A tryptophan was the most distinctive residue of the site, set on a largely helical face of an archaeal HEPN domain-containing protein, with small or nonpolar residues beside it and charged ones around the rim. All structures and outcomes described here were computed, and none was measured in an experiment.

Target sequence: MRDVSEYLVFVERARRAEKAFKILWKNGLYEDALSRGYYAIIHLCFAILIKNDLTIPKTHAGLIAKLWQCRKDLKLDEKTIKSISRIQSLRESSDYGVVPTITEDDLKVVEEVIRNLKEVLGC

Starting sequence of the 64-residue minibinder: SLADEYEALMMELFDILDELNEKVEELEEAGVEEAGEIQEIVDRTFLRYFDFLMDAREEAKANA

In silico complex, binder last:
Amino acid sequence: MRDVSEYLVFVERARRAEKAFKILWKNGLYEDALSRGYYAIIHLCFAILIKNDLTIPKTHAGLIAKLWQCRKDLKLDEKTIKSISRIQSLRESSDYGVVPTITEDDLKVVEEVIRNLKEVLGC
Amino acid sequence: SLADEYEALMMELFDILDELNEKVEELEEAGVEEAGEIQEIVDRTFLRYFDFLMDAREEAKANA
Repeated sequence: MRDVSEYLVFVERARRAEKAFKILWKNGLYEDALSRGYYAIIHLCFAILIKNDLTIPKTHAGLIAKLWQCRKDLKLDEKTIKSISRIQSLRESSDYGVVPTITEDDLKVVEEVIRNLKEVLGC
Repeated sequence: SLADEYEALMMELFDILDELNEKVEELEEAGVEEAGEIQEIVDRTFLRYFDFLMDAREEAKANA
């Protein structure tokens, strides 16, 4: 049985990653900013799942499936889930040596997702 | 409706993901080195089709 405070560990991890995301973005390090922003997003998603007594999936694809299936109970809009899926695809393409240029608009989407997830959590 | 049909396809995609994840777990437990590479292919394929079906469903809703 999960301790209610367990989700706060993930919120704190996400807060630290969000700080790094903003610093890297400001300094023009867009690929690194994407990576830290995605880390923040993932941990906010974990916090949301734990706060709602749901298990954390083992994979990023499993996370997307879970968020979609439970979206109404989690109060997540479809656009946020779609954005998370696209951010993961963008990060994964970079990791496989296909190097899309990470744009300012990509990072703005990351920022908006972080904001929406924090709103769902009440932080 | 057409949007409902796309969501039904998304649910089928989730079922396929579950089956593939189970097979990958079996490979990992058997010590098969390729399991990690296969998991990455599964995840990438899932995300591609999920994004497509999301777009198709949104378009179907807008045109209904």

The binder presented two helices to the site. Met10, Phe14 and Leu17 on the first, and Phe46, Leu47, Phe50 and Met54 on the second, lay against a surface built around target Ala61, Ile64, Ala65 and Trp68. Acidic binder residues paired with target Lys58, Arg71 and Lys82. A script chose swaps in the binder, and each mutant was compared with the best design up to that point, here called the template.

## Leu17Ile

Leu17Ile rendered the binder less sticky toward the target in the prediction. Leu17, on the first helix, had rested on target Ala61, whereas the mutant could not be placed reliably. Isoleucine is just as nonpolar but branches closer to the backbone, and without a dependable structure the cause of the loss remained unclear. Leucine was retained.

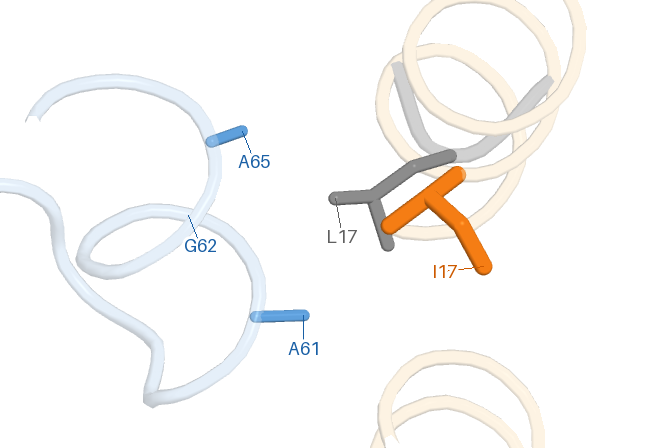
Leu17Ile beside target Ala61, Gly62 and Ala65, with the old side chain in gray, the new one in orange and target residues in blue. Here and below, any dashes link polar atoms that lie close in one sampled model; only those that persist from model to model count as bonds in the text.

## Glu25Asp

With Glu25Asp in place, the modelled binder bound about as well as before. Glu25, on the first helix, had formed a salt bridge with Lys58 in a target loop. The shorter aspartate only grazed that lysine, while binder Asp43 gained contact with target Thr59. The bridge therefore seemed to contribute little, and the template stayed unchanged.

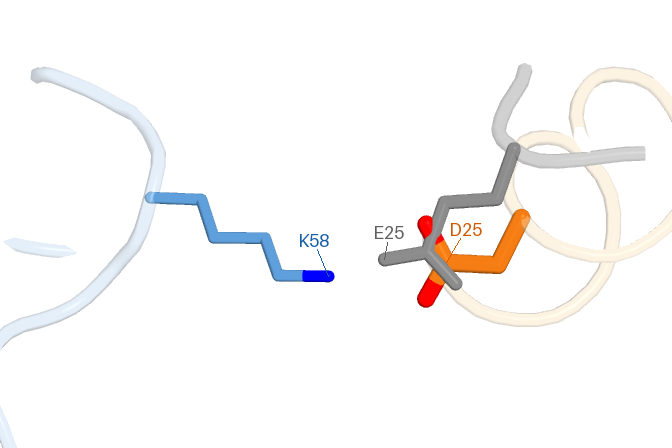
Glu25Asp shown with target Lys58.

## Phe50Tyr

Given Phe50Tyr, the model expected greatly diminished binding. Phe50, on the second helix, had packed against target Ile64, Trp68 and Ser85, and the mutant found no convincing binding position. The added hydroxyl may have lacked room or a hydrogen-bond partner in this mostly nonpolar spot. The swap was discarded.

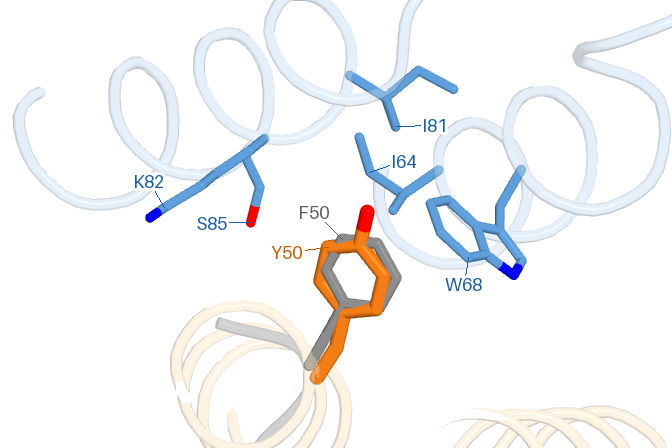
Phe50Tyr among target Ile64, Trp68, Ile81, Lys82 and Ser85.

## Met10Glu

Met10Glu strongly disfavored predicted binding and was dropped. The methionine, on the first helix, had lain against target Trp68, but with glutamate the arrangement of the complex became uncertain. A carboxylate is costly to remove from water, which probably made it a poor cover for the tryptophan ring.

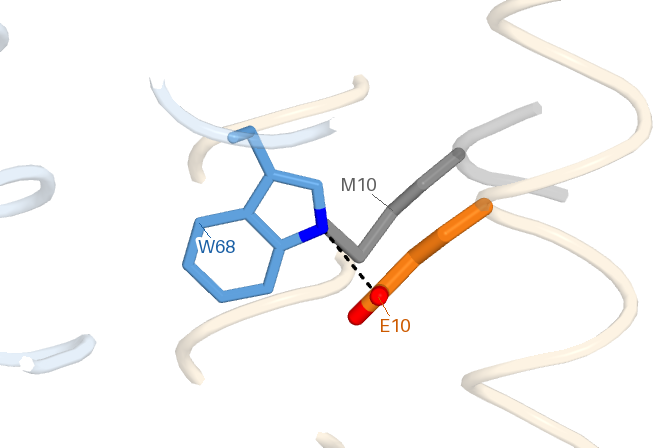
Met10Glu next to target Trp68.

## Leu47Ser/Asp55Ala

Incorporating Leu47Ser/Asp55Ala reduced predicted affinity. On the second helix, Leu47 had packed against target Ile64 and Gln88, and Asp55 had formed a salt bridge with target Lys82. No trustworthy complex emerged for the mutant. It had given up both nonpolar bulk and a charge pair, so the loss could not be assigned to either swap, and neither was kept.

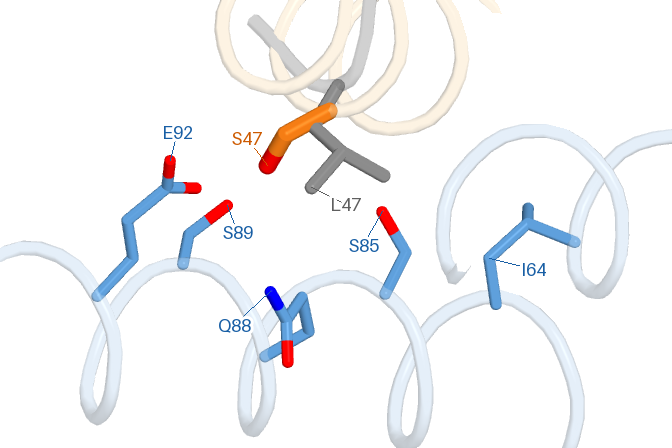
Leu47Ser, with the mutant laid onto the earlier design's pose, near target Ile64, Ser85, Gln88, Ser89 and Glu92.

## Glu25Asp/Arg57Tyr

Glu25Asp/Arg57Tyr made the modelled binder stickier toward the target. Arg57, on the second helix, had packed on target Trp68 and paired with Glu78, but also sat close to the like charge of target Arg71. Tyr57 kept the tryptophan contact, packed against Glu78 and hydrogen-bonded to it, with no charge to repel Arg71. Asp25 this time maintained the bridge to target Lys58, while binder Leu47 lost touch with target Ile64.

Because Glu25Asp alone had been neutral, the tyrosine was the likelier source of the gain, although it was not tested separately. Both swaps entered the template.

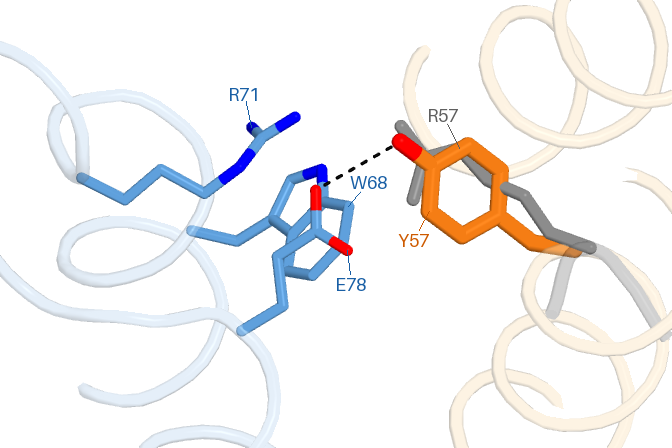
Arg57Tyr with target Trp68, Arg71 and Glu78.

## Leu47Phe

With Leu47Phe, the binder was predicted to bind far better. In the template, Leu47 had packed only on target Gln88. The phenyl ring reached His60, Ala61, Ile64 and Ser85 as well, apparently filling space that leucine had left open. Elsewhere, binder Asp55 gained a salt bridge with target Arg86, and binder Asp43 lost contact with target Ala61. This mutant became the template.

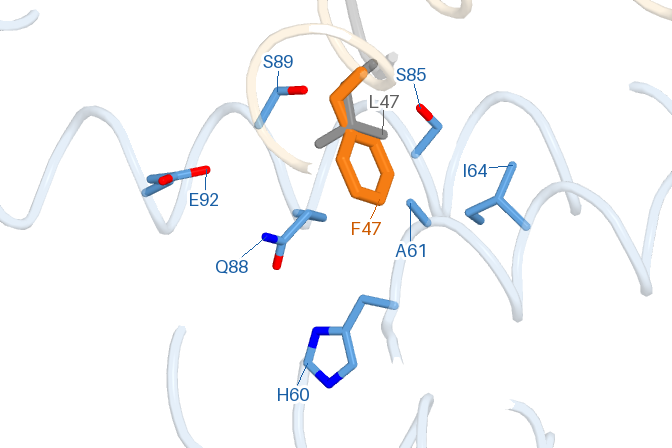
Leu47Phe among target His60, Ala61, Ile64, Ser85, Gln88, Ser89 and Glu92.

## Leu17Phe

For Leu17Phe, the model expected diminished binding. Leucine had sat against target Ala61, but phenylalanine made no consistent contact with the target. The larger, rigid ring may have been unable to settle against this patch of small residues. The template kept its leucine.

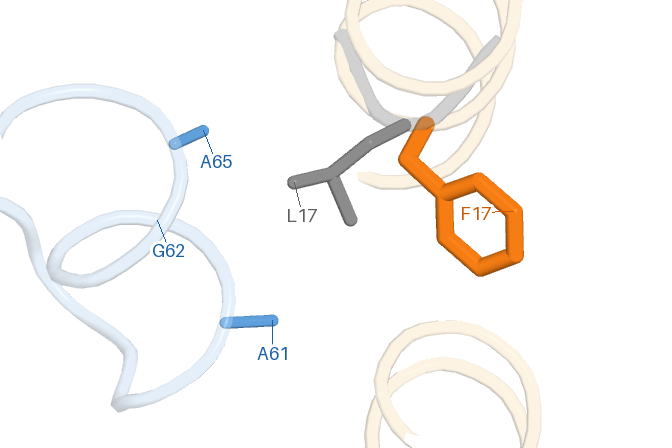
Leu17Phe near target Ala61, Gly62 and Ala65.

## Leu17Val

Leu17Val had a roughly neutral influence on predicted binding and was not adopted. The shorter valine only brushed target Ala61, where leucine had packed, so a modest nonpolar group seemed sufficient. This also argued against branching near the backbone as a simple explanation for the isoleucine result, though that swap had been made on an earlier template.

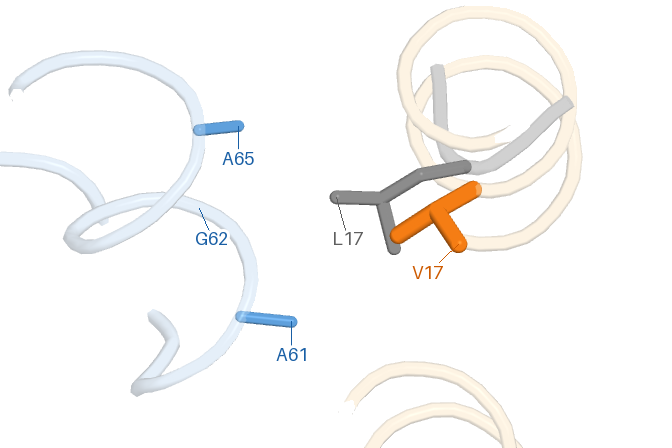
Leu17Val facing target Ala61, Gly62 and Ala65.

## Glu58Asn

Introducing Glu58Asn sharply reduced predicted affinity. Binder Glu58, on the second helix, had both packed against target Lys82 and formed a salt bridge with it. The shorter, neutral asparagine hardly reached the lysine, and the bridge from binder Asp55 to target Arg86 also disappeared. Charge and reach probably both mattered at this basic edge, and glutamate was retained.

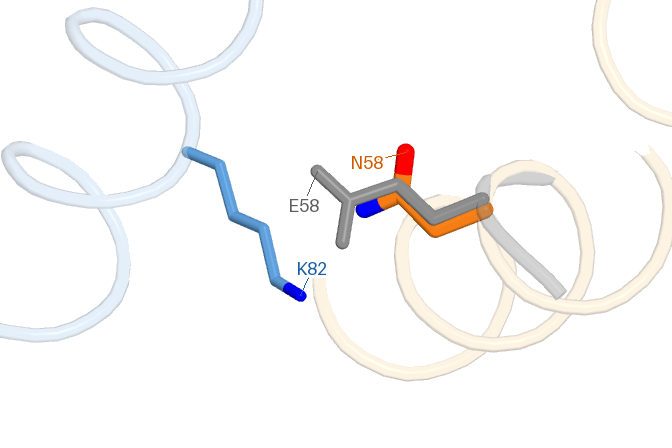
Glu58Asn shown with target Lys82.

## Phe46Leu/Phe47Leu

Phe46Leu/Phe47Leu left the modelled binder much less sticky. Phe46, on the second helix, had packed on target Ala61 and Ile64, whereas Leu46 held no lasting contact. Leu47 still met target His60, Ala61 and Ile64 but lost Ser85 and Gln88. Binder Asp43 gained packing on Ala61 and hydrogen bonds to its backbone and to target Thr59, which evidently did not compensate.

Reversing the earlier gain at position 47 probably explained at least part of the loss, leaving the share of Phe46Leu unknown. Both rings stayed in the template.

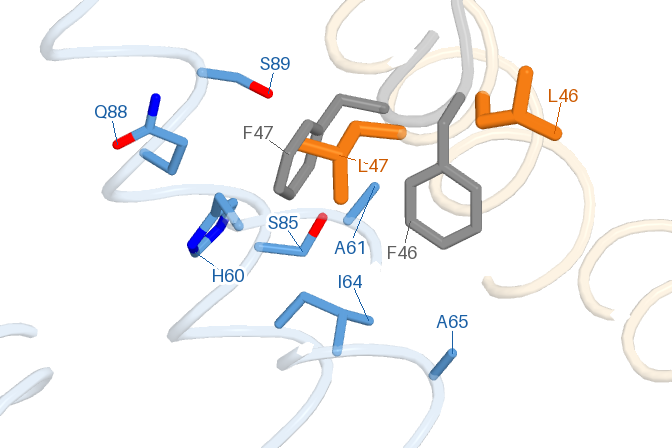
Phe46Leu/Phe47Leu with target His60, Ala61, Ile64, Ala65, Ser85, Gln88 and Ser89.

## Thr45Ser

With Thr45Ser in place, predicted binding was about the same. Neither threonine nor serine at this second-helix position engaged the target steadily, so removing a methyl group had little to disturb at the interface. The swap was not carried forward.

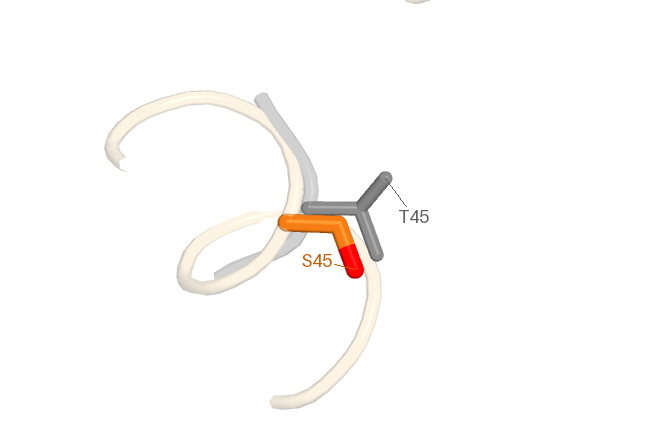
Thr45Ser, with no target residue close enough to be drawn.

## Phe14His

Given Phe14His, the model expected much weaker binding. Phe14, on the first helix, had packed against target Ala65, Trp68 and Gln69. Histidine kept Ala65 and Gln69 but lost the tryptophan, although binder Phe50 gained contact with Trp68 and binder Asp43 with target Ala61. The smaller, more polar ring seemed a poor substitute on this surface, and phenylalanine remained.

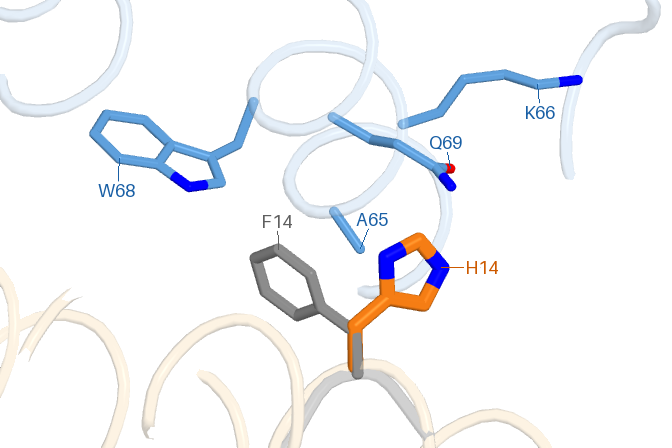
Phe14His beside target Ala65, Lys66, Trp68 and Gln69.

## Leu17Gly

Leu17Gly heavily disfavored binding in the model and was set aside. Removing the side chain ended the packing on target Ala61, and glycine may also have loosened the first helix. New contacts appeared elsewhere, with binder Asn21 hydrogen-bonding to target Thr59, and binder Glu40 and Arg44 meeting target Tyr96, but they did not offset the loss.

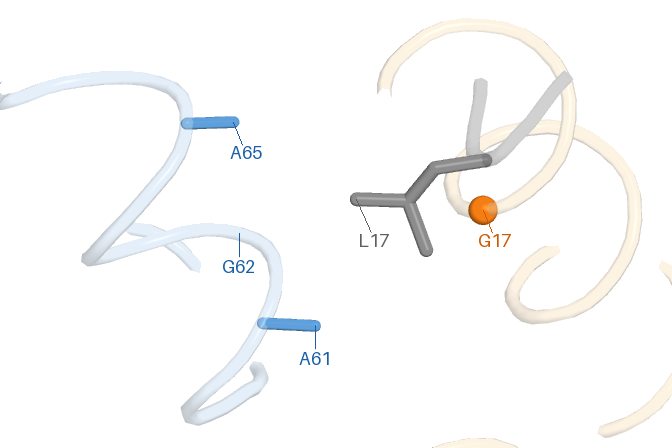
Leu17Gly opposite target Ala61, Gly62 and Ala65.

## Leu17Lys

Incorporating Leu17Lys greatly reduced predicted affinity, and the template was unchanged. Where leucine had covered target Ala61, lysine gave no well-defined complex. Placing a charge against a small nonpolar patch was a plausible cause. Taken together, the swaps at position 17 suggested a need for a medium-sized aliphatic side chain, with some dependence on shape or template that the contacts did not explain.

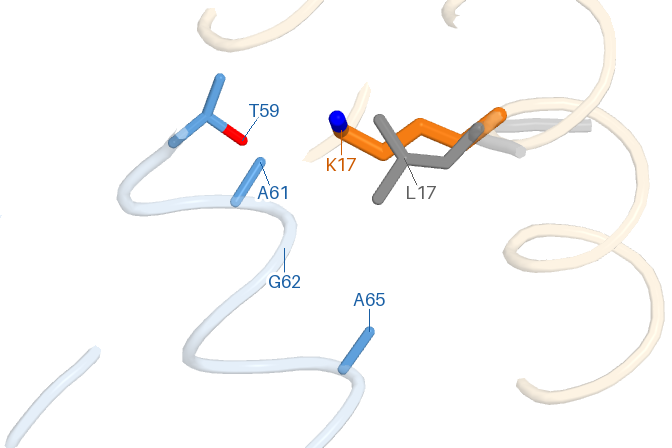
Leu17Lys, with the mutant laid onto the earlier design's pose, near target Thr59, Ala61, Gly62 and Ala65.

## Asp55His

Asp55His rendered the binder less sticky in the prediction. Asp55 had formed salt bridges with target Lys82 and Arg86, whereas histidine made no stable contact with the target. A mostly neutral ring presumably could not replace a carboxylate between these basic side chains, and aspartate was kept.

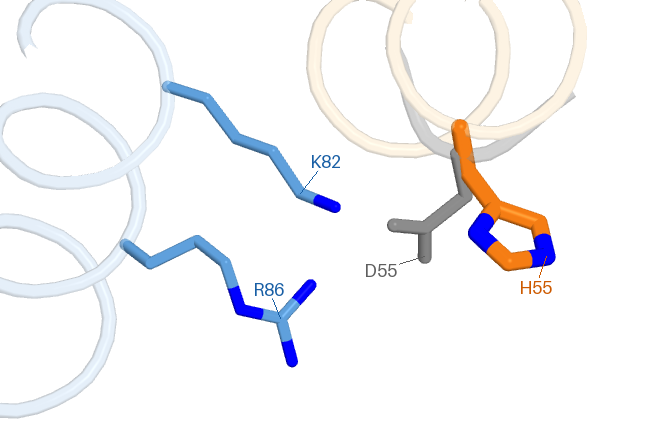
Asp55His with target Lys82 and Arg86.

## Gln39Asp

With Gln39Asp, the modelled binder bound worse, and the swap was dropped. Both the old and the new side chain, on the second helix, merely skimmed target Thr59, and binder Asp43 gained a hydrogen bond to the backbone of target Ala61. These contacts did not account for the decline.

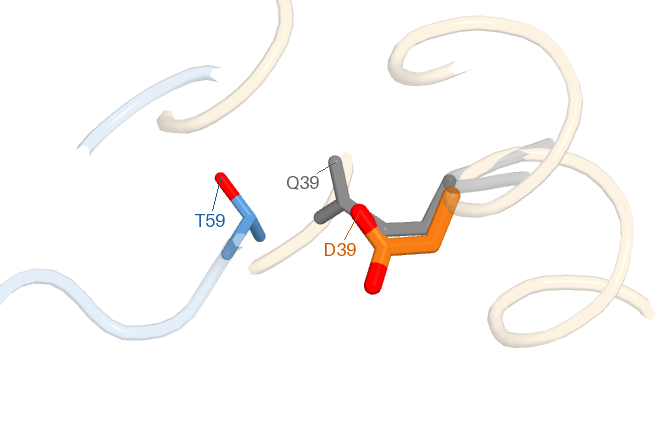
Gln39Asp next to target Thr59.

## Asp51Asn

For Asp51Asn, the model expected improved binding. Asp51, on the second helix, had hydrogen-bonded to target Ser85 and Ser89. Asparagine preserved those bonds and also packed against target Arg86. Serine hydroxyls do not need a charged partner, so the neutral amide may have satisfied them at a lower cost of leaving water. This mutant became the template.

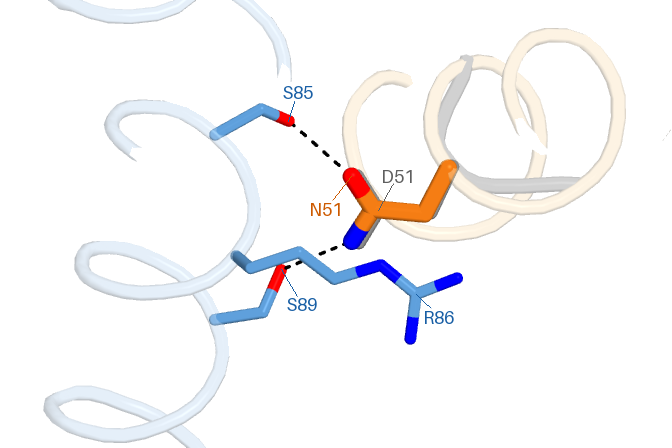
Asp51Asn among target Ser85, Arg86 and Ser89.

## Phe46Met

Phe46Met disfavored predicted binding and was not kept. Methionine packed on target Ala61 and Ile64 just as phenylalanine had, while binder Met11 gained contact with target Gln69 and binder Asp43 with Ala61. The contacts alone thus did not explain the loss. A flat, rigid ring may have fitted better than a flexible chain, in keeping with the contact lost by leucine at this position.

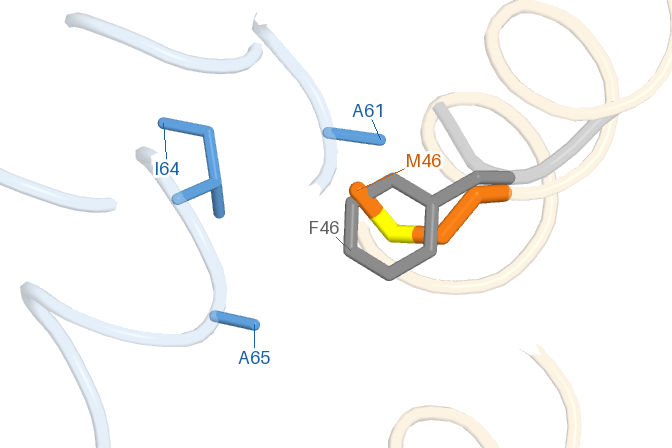
Phe46Met against target Ala61, Ile64 and Ala65.

## The final design

The best design overall carried Glu25Asp/Leu47Phe/Asp51Asn/Arg57Tyr. It was predicted to bind far better than the starting binder, and its interface was modelled with confidence.

Final sequence: SLADEYEALMMELFDILDELNEKVDELEEAGVEEAGEIQEIVDRTFFRYFNFLMDAYEEAKANA

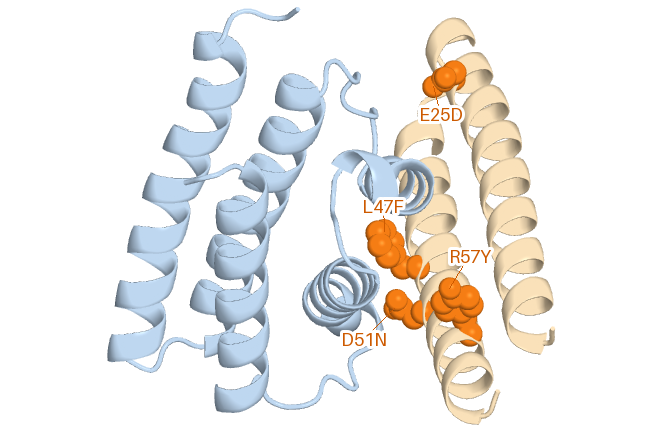
The whole final complex, with the target in pale blue, the binder in pale orange and the side chains that differ from the start as orange spheres.

## What the predictions favored

The predictions favored broad nonpolar cover over target Ala61, Ile64, Ala65 and Trp68. Binder positions 14, 46, 47 and 50 did best with phenylalanine, and the ring at 47 gave the largest gain. Methionine suited position 10 against Trp68, while position 17 took leucine or, about equally, valine. Tyrosine at 57, tested only alongside Asp25, appeared to suit the junction of target Trp68 and Glu78 without repelling Arg71.

Around this core, the favored chemistry followed the neighboring target residues: acids at binder positions 55 and 58 for Lys82 and Arg86, and a neutral amide at 51 for Ser85 and Ser89. Position 25 accepted either acid, position 45 accepted serine as well as threonine, and glutamine outperformed aspartate at 39 for reasons that stayed unclear. The predictions argued against putting charged or polar groups into the core, replacing its rings with smaller or more flexible side chains, straying from leucine or valine at 17, and removing the acids that faced target Lys82.